Antibody Fv Mutants Against a Bacterial Acyl Carrier Protein

Target, acyl carrier protein (its residues carry no prefix below): MIFEKVREILAKELNIPADEITMDSNFSDDLGIDSLDLVQLVMELEEAFDITIDDAESIKTVKDAVNYVEAKTA

Starting design, an antibody Fv (H: heavy chain, L: light chain, each numbered sequentially): VH: QVQLVQSGAEVRKPGASVTVSCKTSGYTFTDSRDVWVRQAPGQGLEWMGVIKPKSDETYFAQKFKGRVTLTRDTSTSTVFMELSSLRSDDTAIYYCARQVFSVPGLILTEMRLFWGQGTLVTVSS VL: DIVMTQSPLSLPVTPGEAASISCRSSQSVVLLGGVNLLDWYLQKPGQSPQLLIYLASKRDTGVPHRFSGSGSGTEFTLKISRVEAEDVGVYYCMQSSRGYTFGQGTKVEIK

Predicted starting complex, target first:
């Protein structure tokens, strides 16, 4: 559920096929996003899930993002 | 001290293609992107597209999708912009620019754009 | 797309007087930490654009202190405290938070 929405956001914002995105995907190494893209992604996640992300340096993989959102929405 | 040097002026006929090269020198320790902008005579600045050096991912302004291609040769630090199916209203100065940025802790603290000298492309019958 | 609107589009000035150029964006250009992705450029006749102000208010290296930027969100201002002859040219604001969009330009000339 959260993964599916995160994947949808990633696919849309980065123009990447959704089926190339997995929980283990590394934003930098696997998806090729730069640090400015990550800033944009964090903002989109905050808006989509109505949360505040205050430890963004810990977010390096899709799994990290999903786990962070789950913790903040529980 | 980032410097961008572009290839020389081009003349083409309608329907042809043109490629402009942009060689970057000077070292940076920050992330960067290569941005392409054009300016028709007497007109303002118009963004065309961007290529990310890390992934070669490209993103284009809607007006130019399907006609513009951006590629890189990392061994020579050169970016290439190809514009196809040229029309007379494609006559413009084409600029490359390198956007460099620093995002410690995901807070943007530096973002600067370094411009090439421009390349005049004239499209005439 | 974010639309950037400058005013005025033409600004004749007397040397030594102050000048002010406004830039409005159709959407917020704010990133995390309240950072505004808004630049100001000067394009002198026959030259490439040169950066004056980045992140809304930071002067680029070597830019005279008579240039200052302010604003946040959707409304931004470039001020020149005492216009000099060398300040003639077209001024553009640009946002880069979502794509890249330039304002129409403000032509500053000596009257």

Structures and outcomes alike are computed here: a prediction model's score of the interface, not a laboratory assay, decides how each mutant is judged.

1. The first mutant combined H:Gly105→Lys + H:Leu106→Thr + L:Leu31→Gly. In the starting design, the backbone of H:Gly105 hydrogen-bonded to the target's Glu57, H:Leu106 rested against Leu38, Val39 and Ala56, and L:Leu31 covered Val39 and Met43. The mutant ranked lower than the start, which remained the best design so far. H:Lys105 kept the backbone bond and also lay against Glu57, but H:Thr106 reached only Ala56 and L:Gly31 held no lasting contact. Lost greasy surface is the likely reason, though the three mutations cannot be separated.

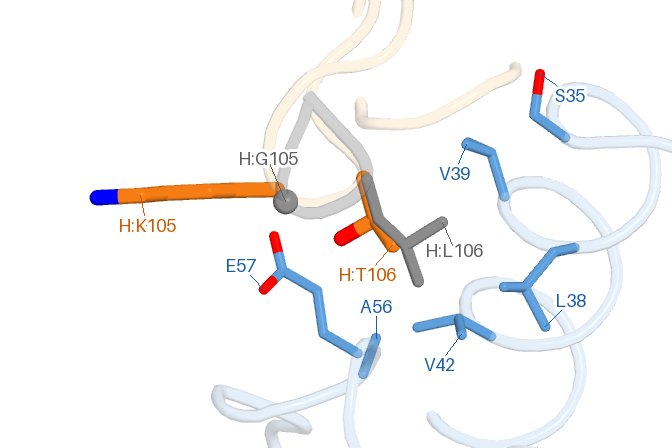
Close-up of H:Leu106→Thr and H:Gly105→Lys, old side chains gray, new ones orange and target residues blue, including Leu38, Val39, Ala56 and Glu57. The close-ups each come from a single predicted structure, whose polar contacts are dashed; the text follows the consensus of the predictions, so the two can differ.

2. Next came H:Ser32→Met + H:Arg33→Thr, both in CDR-H1. H:Ser32 only grazed the target's Asp34, whereas H:Arg33 formed salt bridges with Asp34 and Asp37 and lay against Leu36. Predicted binding was far weaker, and the starting design was kept. The model gave no trustworthy placement for either new residue, so the contacts cannot explain the drop. Losing a positive charge opposite two acids probably contributed.

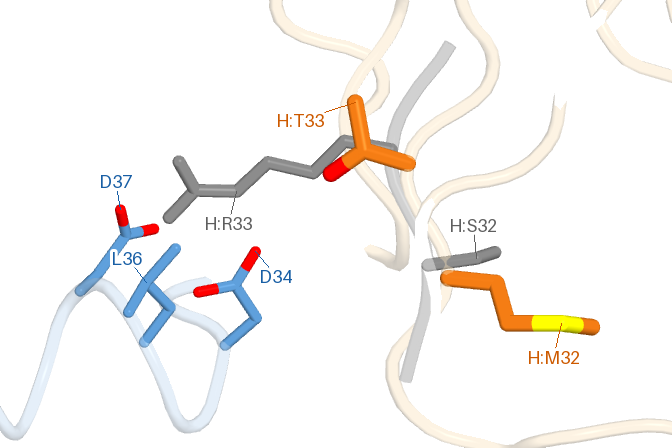
Close-up of H:Arg33→Thr and H:Ser32→Met, with the target's Asp34, Leu36 and Asp37.

3. This mutant paired H:Arg33→Tyr + L:Leu31→Tyr, replacing the same salt-bridging arginine and the light-chain leucine that covered the target's Val39 and Met43. The calculation strongly disfavored it, and the best design so far did not change. H:Tyr33 still lay against Leu36 but formed no salt bridge, and L:Tyr31 only skimmed Leu36 and Gln40. The whole pose moved, and contacts from H:Lys54, H:Phe101 and H:Gly105 were lost. An uncharged ring presumably cannot replace arginine beside Asp34 and Asp37, but the shift blurs the comparison.

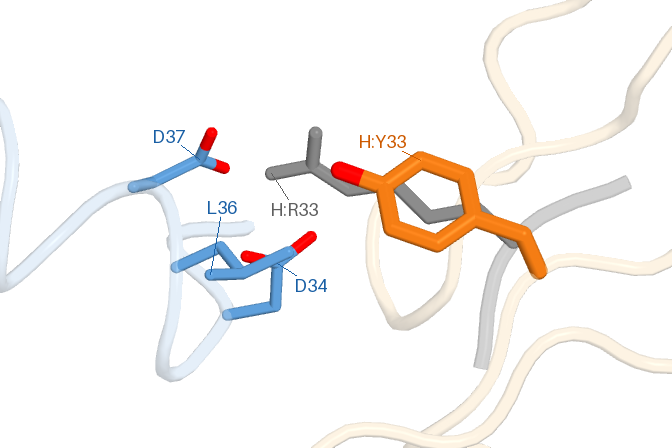
Close-up of H:Arg33→Tyr, with the target's Asp34, Leu36 and Asp37.

4. The mutations here were H:Asp31→Lys + H:Arg33→Gly + L:Ser97→Gly. H:Asp31 made hydrogen bonds to the target's Ser35, at both its backbone and its side chain; H:Arg33 held its two salt bridges; L:Ser97 merely brushed Gln40. The result was computed to be highly unfavorable, so the starting design stood. None of the three new residues was placed reliably. Removing arginine's charge and side chain at H:33 is a plausible cause, but the share due to H:Lys31 is unknown.

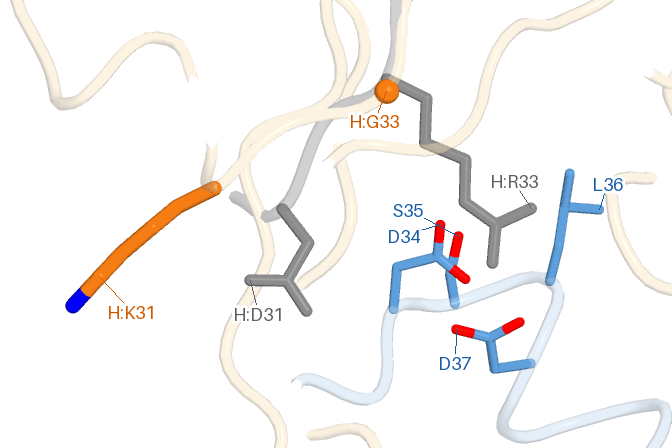
Close-up of H:Arg33→Gly and H:Asp31→Lys, with the target's Asp34, Ser35, Leu36 and Asp37.

5. Two CDR-H3 mutations followed, H:Phe101→Leu + H:Val103→Ser. H:Phe101 lay against the target's Asp34 and Leu36, and H:Val103 against Ser35. The pair came out behind in the prediction and was not carried forward. H:Leu101 touched the same two residues, and H:Ser103 exchanged its packing for a hydrogen bond to Ser35. Elsewhere, H:Lys54 left Ser28 and the H:Gly105 backbone bond to Glu57 disappeared. Smaller, less greasy side chains may fill this spot less well.

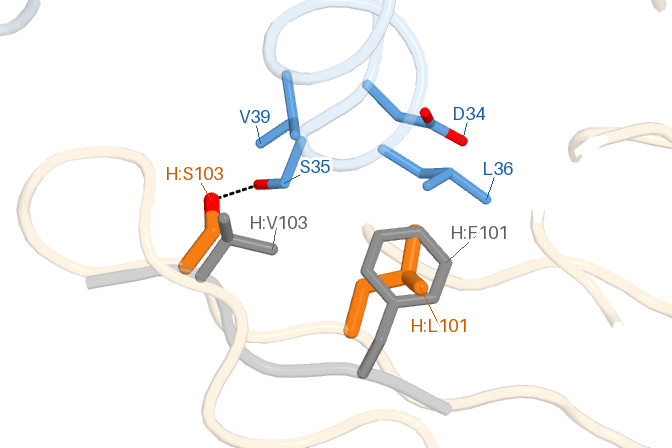
Close-up of H:Phe101→Leu and H:Val103→Ser, with the target's Asp34, Ser35, Leu36 and Val39.

6. This mutant carried H:Glu57→Arg + H:Gly105→Lys. H:Glu57, in CDR-H2, only grazed the target's Leu14, while the backbone of H:Gly105 bonded to the target's Glu57. Predicted binding was stronger, and both mutations entered the best design so far. H:Arg57 formed a salt bridge with Glu20, hydrogen-bonded to the backbone of Asp30 and Leu31, and lay against Leu31. H:Lys105 held no lasting contact, and its backbone bond was gone. The likely reason is the new positive charge meeting an acid, although H:Lys105 was not tested apart from it.

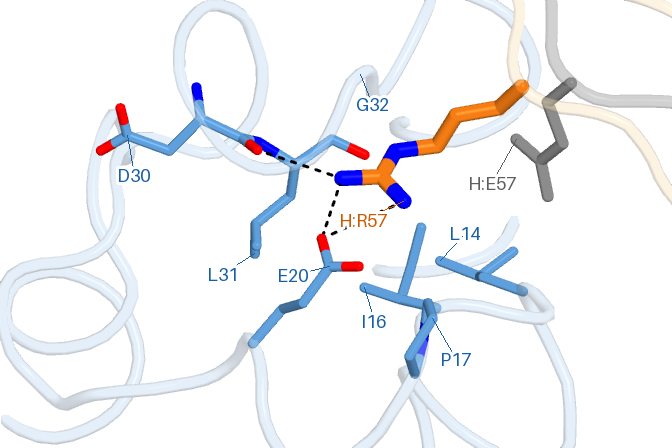
Close-up of H:Glu57→Arg, with the target's Glu20, Asp30 and Leu31 among the residues drawn.

7. The light chain was mutated next, L:Leu32→Tyr + L:Arg98→Lys. L:Leu32 sat against the target's Val42, and L:Arg98 made salt bridges with Glu13 and Glu44. The calculation put this mutant level with the best design so far, which was retained. L:Tyr32 spread over Val39, Val42, Met43 and Glu46 and hydrogen-bonded to Glu46, while L:Lys98 held nothing steadily. The gain at one position may have offset the loss at the other.

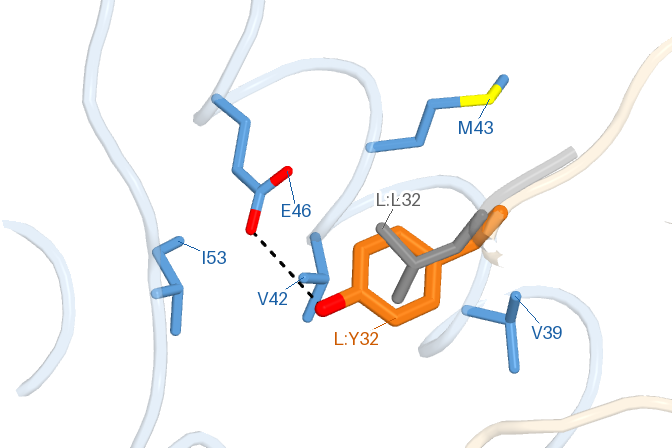
Close-up of L:Leu32→Tyr, with the target's Val39, Val42, Met43, Glu46 and Ile53.

8. Three mutations came together: H:Asp31→Glu + H:Leu113→Met + L:Ser97→Arg. H:Asp31 hydrogen-bonded to the target's Ser35, H:Leu113 had no lasting contact, and L:Ser97 just brushed Gln40. This mutant ranked higher, and all three were carried forward. H:Glu31 kept the bonds to Ser35 and also lay against Ser35 and Asp34, despite sharing the latter's negative charge. L:Arg97 hydrogen-bonded to Gln40 and formed a salt bridge with Glu44; H:Met113 still touched nothing steadily. The added opposite-charge pair at L:97 is a reasonable explanation, but no single mutation can claim the gain.

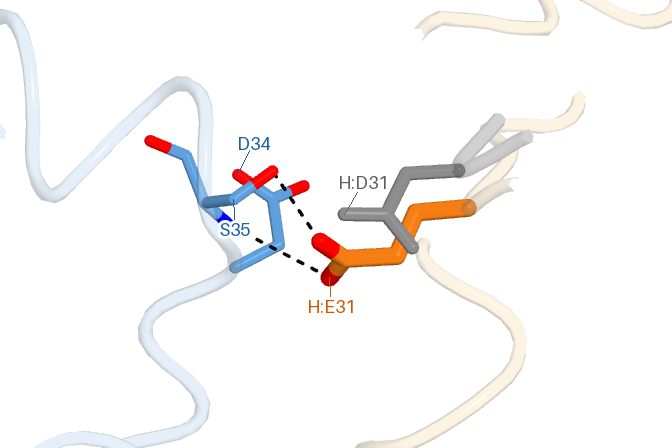
Close-up of H:Asp31→Glu, with the target's Asp34 and Ser35.

9. The mutations were H:Thr109→Glu + L:Leu32→Arg + L:Arg98→Lys. H:Thr109 made no steady contact; L:Leu32 now covered the target's Val39, Val42 and Met43; L:Arg98 bridged to Glu13. Predicted binding was essentially unchanged, so the best design so far stayed. L:Arg32 kept the greasy contacts and added a salt bridge with Glu46 and a hydrogen bond to the backbone of Ile53. L:Lys98 only skimmed Glu13, and H:Glu109 remained idle. The contacts do not show why these changes summed to nothing.

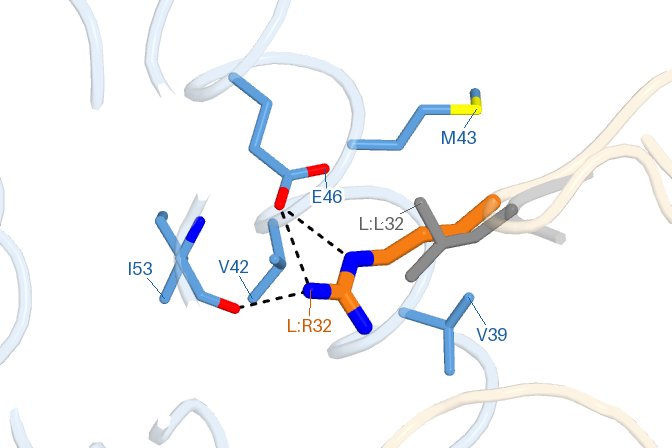
Close-up of L:Leu32→Arg, with the target's Val39, Val42, Met43, Glu46 and Ile53.

10. H:Arg57→Glu + H:Phe101→Gly came next. H:Arg57 held the salt bridge with the target's Glu20 and the bonds near Asp30 and Leu31; H:Phe101 lay against Asp34 and Leu36. The mutant fell far behind in the prediction and was dropped. Neither new residue had a dependable placement. Putting a negative charge near Glu20 and removing an aromatic ring would both be expected to hurt, in unknown proportions.

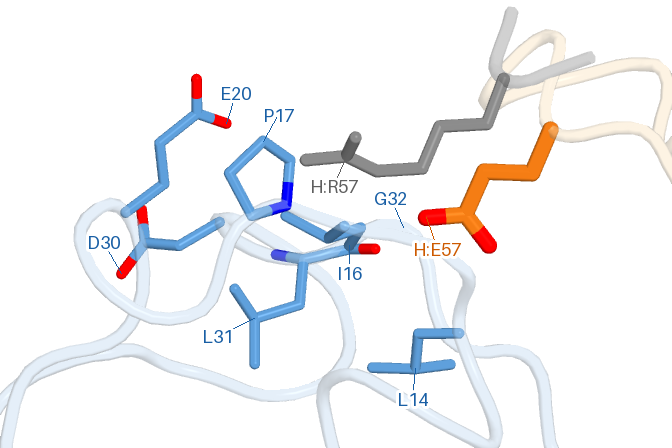
Close-up of H:Arg57→Glu, with the target's Glu20, Asp30 and Leu31 among the residues drawn.

11. This mutant joined H:Glu31→Thr + H:Leu106→Trp. H:Glu31 was hydrogen-bonded to the target's Ser35 and lay beside Asp34; H:Leu106 covered Leu38, Val39, Val42 and Ala56. It was disfavored by the calculation, and the best design so far was kept. H:Thr31 only grazed Ser35. H:Trp106 touched Leu38, Ala56 and Glu57 but no longer Val39 or Val42, perhaps because the larger ring system fits this greasy patch less well.

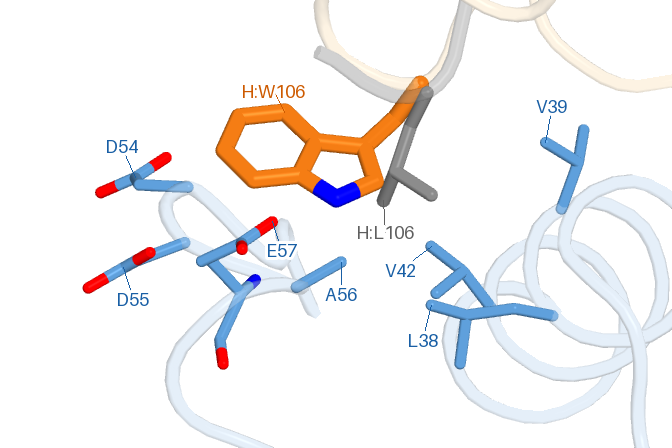
Close-up of H:Leu106→Trp, with the target's Leu38, Val39, Val42, Ala56 and Glu57 among the residues drawn.

12. Here the mutations were H:Arg33→Asn + H:Ser55→Ala + L:Leu32→Ala. H:Arg33 bridged to the target's Asp34 and Asp37, H:Ser55 lay against Gly32, and L:Leu32 covered Val39, Val42 and Met43. The mutant was computed to be unfavorable and went no further. All three new residues made only glancing contact. H:Lys52 picked up a salt bridge with Asp34, which evidently did not compensate. Lost charge at H:33 and lost greasy bulk at L:32 are both likely contributors.

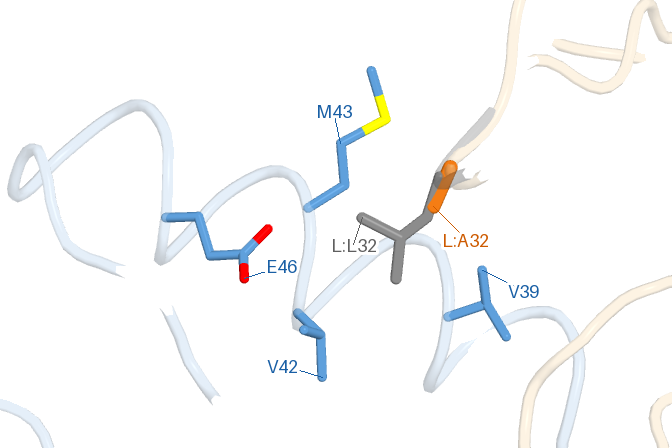
Close-up of L:Leu32→Ala, with the target's Val39, Val42, Met43 and Glu46.

13. L:Val30→Leu + L:Leu32→Arg were tried together. L:Val30 merely skimmed the target's Met43, and L:Leu32 covered Val39, Val42 and Met43. The pair tied with the best design so far and was not adopted. L:Leu30 behaved like valine. L:Arg32 kept its predecessor's contacts, with a salt bridge to Glu46 and a hydrogen bond to the backbone of Ile53. H:Arg57 lost its packing on Leu31. Why the added contacts brought no predicted gain is not clear.

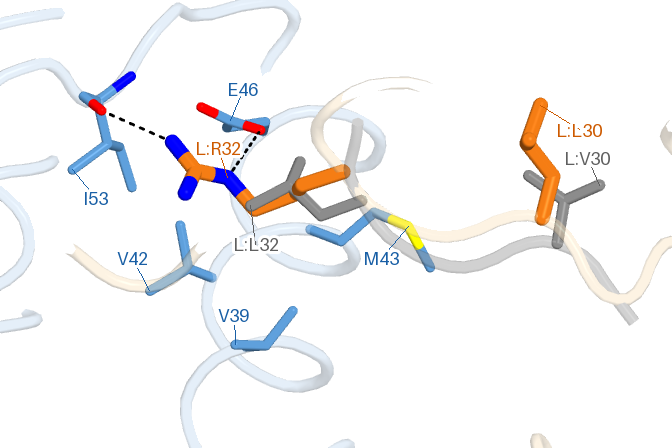
Close-up of L:Leu32→Arg and L:Val30→Leu, with the target's Val39, Val42, Met43, Glu46 and Ile53.

14. The next mutant carried H:Ser102→Thr + H:Glu110→Asp + L:Arg98→Lys. Neither heavy-chain residue touched the target steadily, while L:Arg98 bridged to Glu13. The prediction showed no meaningful difference, and the best design so far remained. The two heavy-chain replacements stayed out of contact, and L:Lys98 only grazed Glu13. Lysine keeps the positive charge, which may be enough at this position.

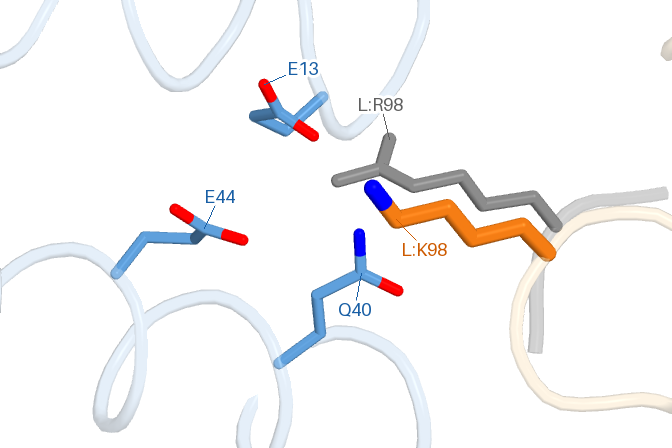
Close-up of L:Arg98→Lys, with the target's Glu13, Gln40 and Glu44.

15. H:Glu110→Asp + L:Leu32→Arg followed: an acid without steady contact, and the leucine over the target's Val39, Val42 and Met43. Neither favored nor disfavored by the calculation, the mutant was set aside. H:Asp110 still touched nothing lastingly. L:Arg32 again kept the greasy contacts, bridged to Glu46 and bonded to the backbone of Ile53. A long side chain that covers the same patch seems to serve about as well as leucine.

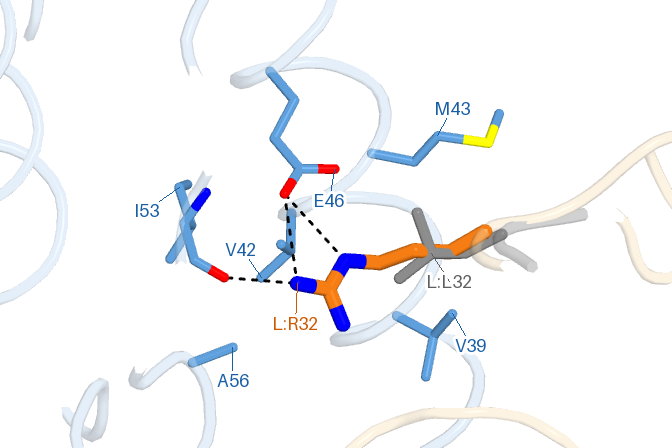
Close-up of L:Leu32→Arg, with the target's Val39, Val42, Met43, Glu46, Ile53 and Ala56.

16. This mutant had H:Leu106→Tyr + H:Leu108→Thr + L:Leu31→Pro. H:Leu106 covered the target's Leu38, Val39, Val42 and Ala56; H:Leu108 lay against Leu36; L:Leu31 lay against Val39 and Gln40. It ranked lower, leaving the best design so far in place. H:Tyr106 touched Leu38, Ala56 and Glu57, H:Thr108 only skimmed Leu36 and Val39, and L:Pro31 moved to Met43. L:Leu32 also lost Val39 and Val42. Reduced greasy contact is the probable cause, shared among the mutations.

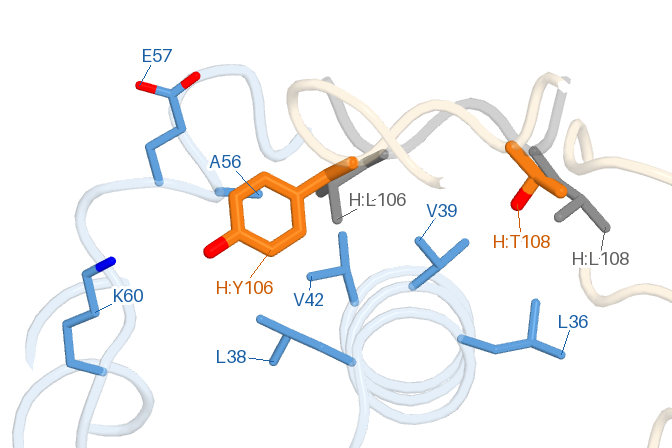
Close-up of H:Leu106→Tyr and H:Leu108→Thr, with the target's Leu36, Leu38, Val39, Val42, Ala56 and Glu57 among the residues drawn.

17. L:Val30→Leu + L:Leu32→Arg + L:Arg98→Lys were combined. As before, L:Val30 grazed the target's Met43, L:Leu32 covered Val39, Val42 and Met43, and L:Arg98 bridged to Glu13. Predicted binding was about equal, and the best design so far was unchanged. L:Arg32 kept the greasy contacts but this time formed no salt bridge, and L:Lys98 only brushed Glu13. L:Arg97 also lost its bridge to Glu44. The contacts alone would suggest a loss, so they do not explain the tie.

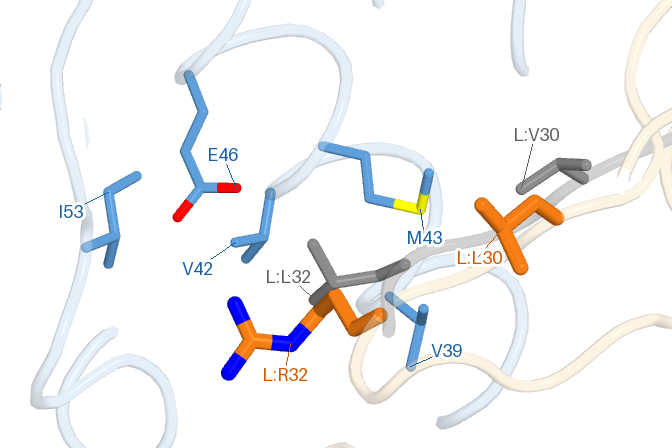
Close-up of L:Leu32→Arg and L:Val30→Leu, with the target's Val39, Val42, Met43, Glu46 and Ile53.

The overall best is therefore the mutant from trial 8, carrying H:Asp31→Glu, H:Glu57→Arg, H:Gly105→Lys, H:Leu113→Met and L:Ser97→Arg. It is predicted to be far better than the start, with moderate confidence in its modelled interface.

Final design: VH: QVQLVQSGAEVRKPGASVTVSCKTSGYTFTESRDVWVRQAPGQGLEWMGVIKPKSDRTYFAQKFKGRVTLTRDTSTSTVFMELSSLRSDDTAIYYCARQVFSVPKLILTEMRMFWGQGTLVTVSS VL: DIVMTQSPLSLPVTPGEAASISCRSSQSVVLLGGVNLLDWYLQKPGQSPQLLIYLASKRDTGVPHRFSGSGSGTEFTLKISRVEAEDVGVYYCMQSRRGYTFGQGTKVEIK

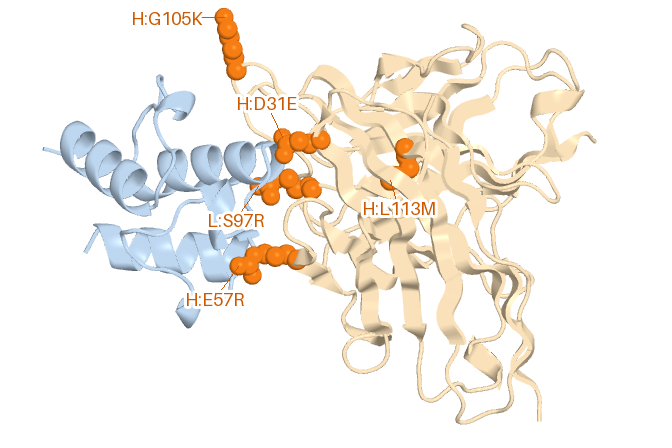
The whole final complex, target pale blue and binder pale orange, with the side chains that differ from the start as orange spheres.

What this target wants from a binder

The predictions favor positive charge facing the target's acids, and greasy side chains over the patch formed by Leu36, Leu38, Val39, Val42, Met43 and Ala56.

H:33 appears to need arginine, opposite Asp34 and Asp37: threonine, tyrosine, glycine and asparagine all ranked lower, though always alongside other mutations. Arginine is also favored at H:57, near Glu20; gaining it accompanied an improvement, and reverting to glutamate accompanied a large loss. L:97 arginine, near Gln40 and Glu44, arrived with a gain but was never isolated. At L:98, lysine did about as well as arginine.

At H:31, an acid that can bond to Ser35 looks preferable to lysine or threonine, again with partners muddying the evidence. H:106 favors leucine over threonine, tryptophan or tyrosine, and H:101 favors phenylalanine over leucine or glycine. L:31 leucine was never improved upon by glycine, tyrosine or proline. L:32 is more tolerant: leucine, tyrosine and arginine were about equal, while alanine appeared only in a weaker mutant.

The things to avoid, on this evidence, are losing the charge at H:33, putting a negative charge at H:57, and shrinking the greasy contacts of CDR-H3. H:105 remains unsettled, since lysine there appeared in both a weaker and a stronger mutant.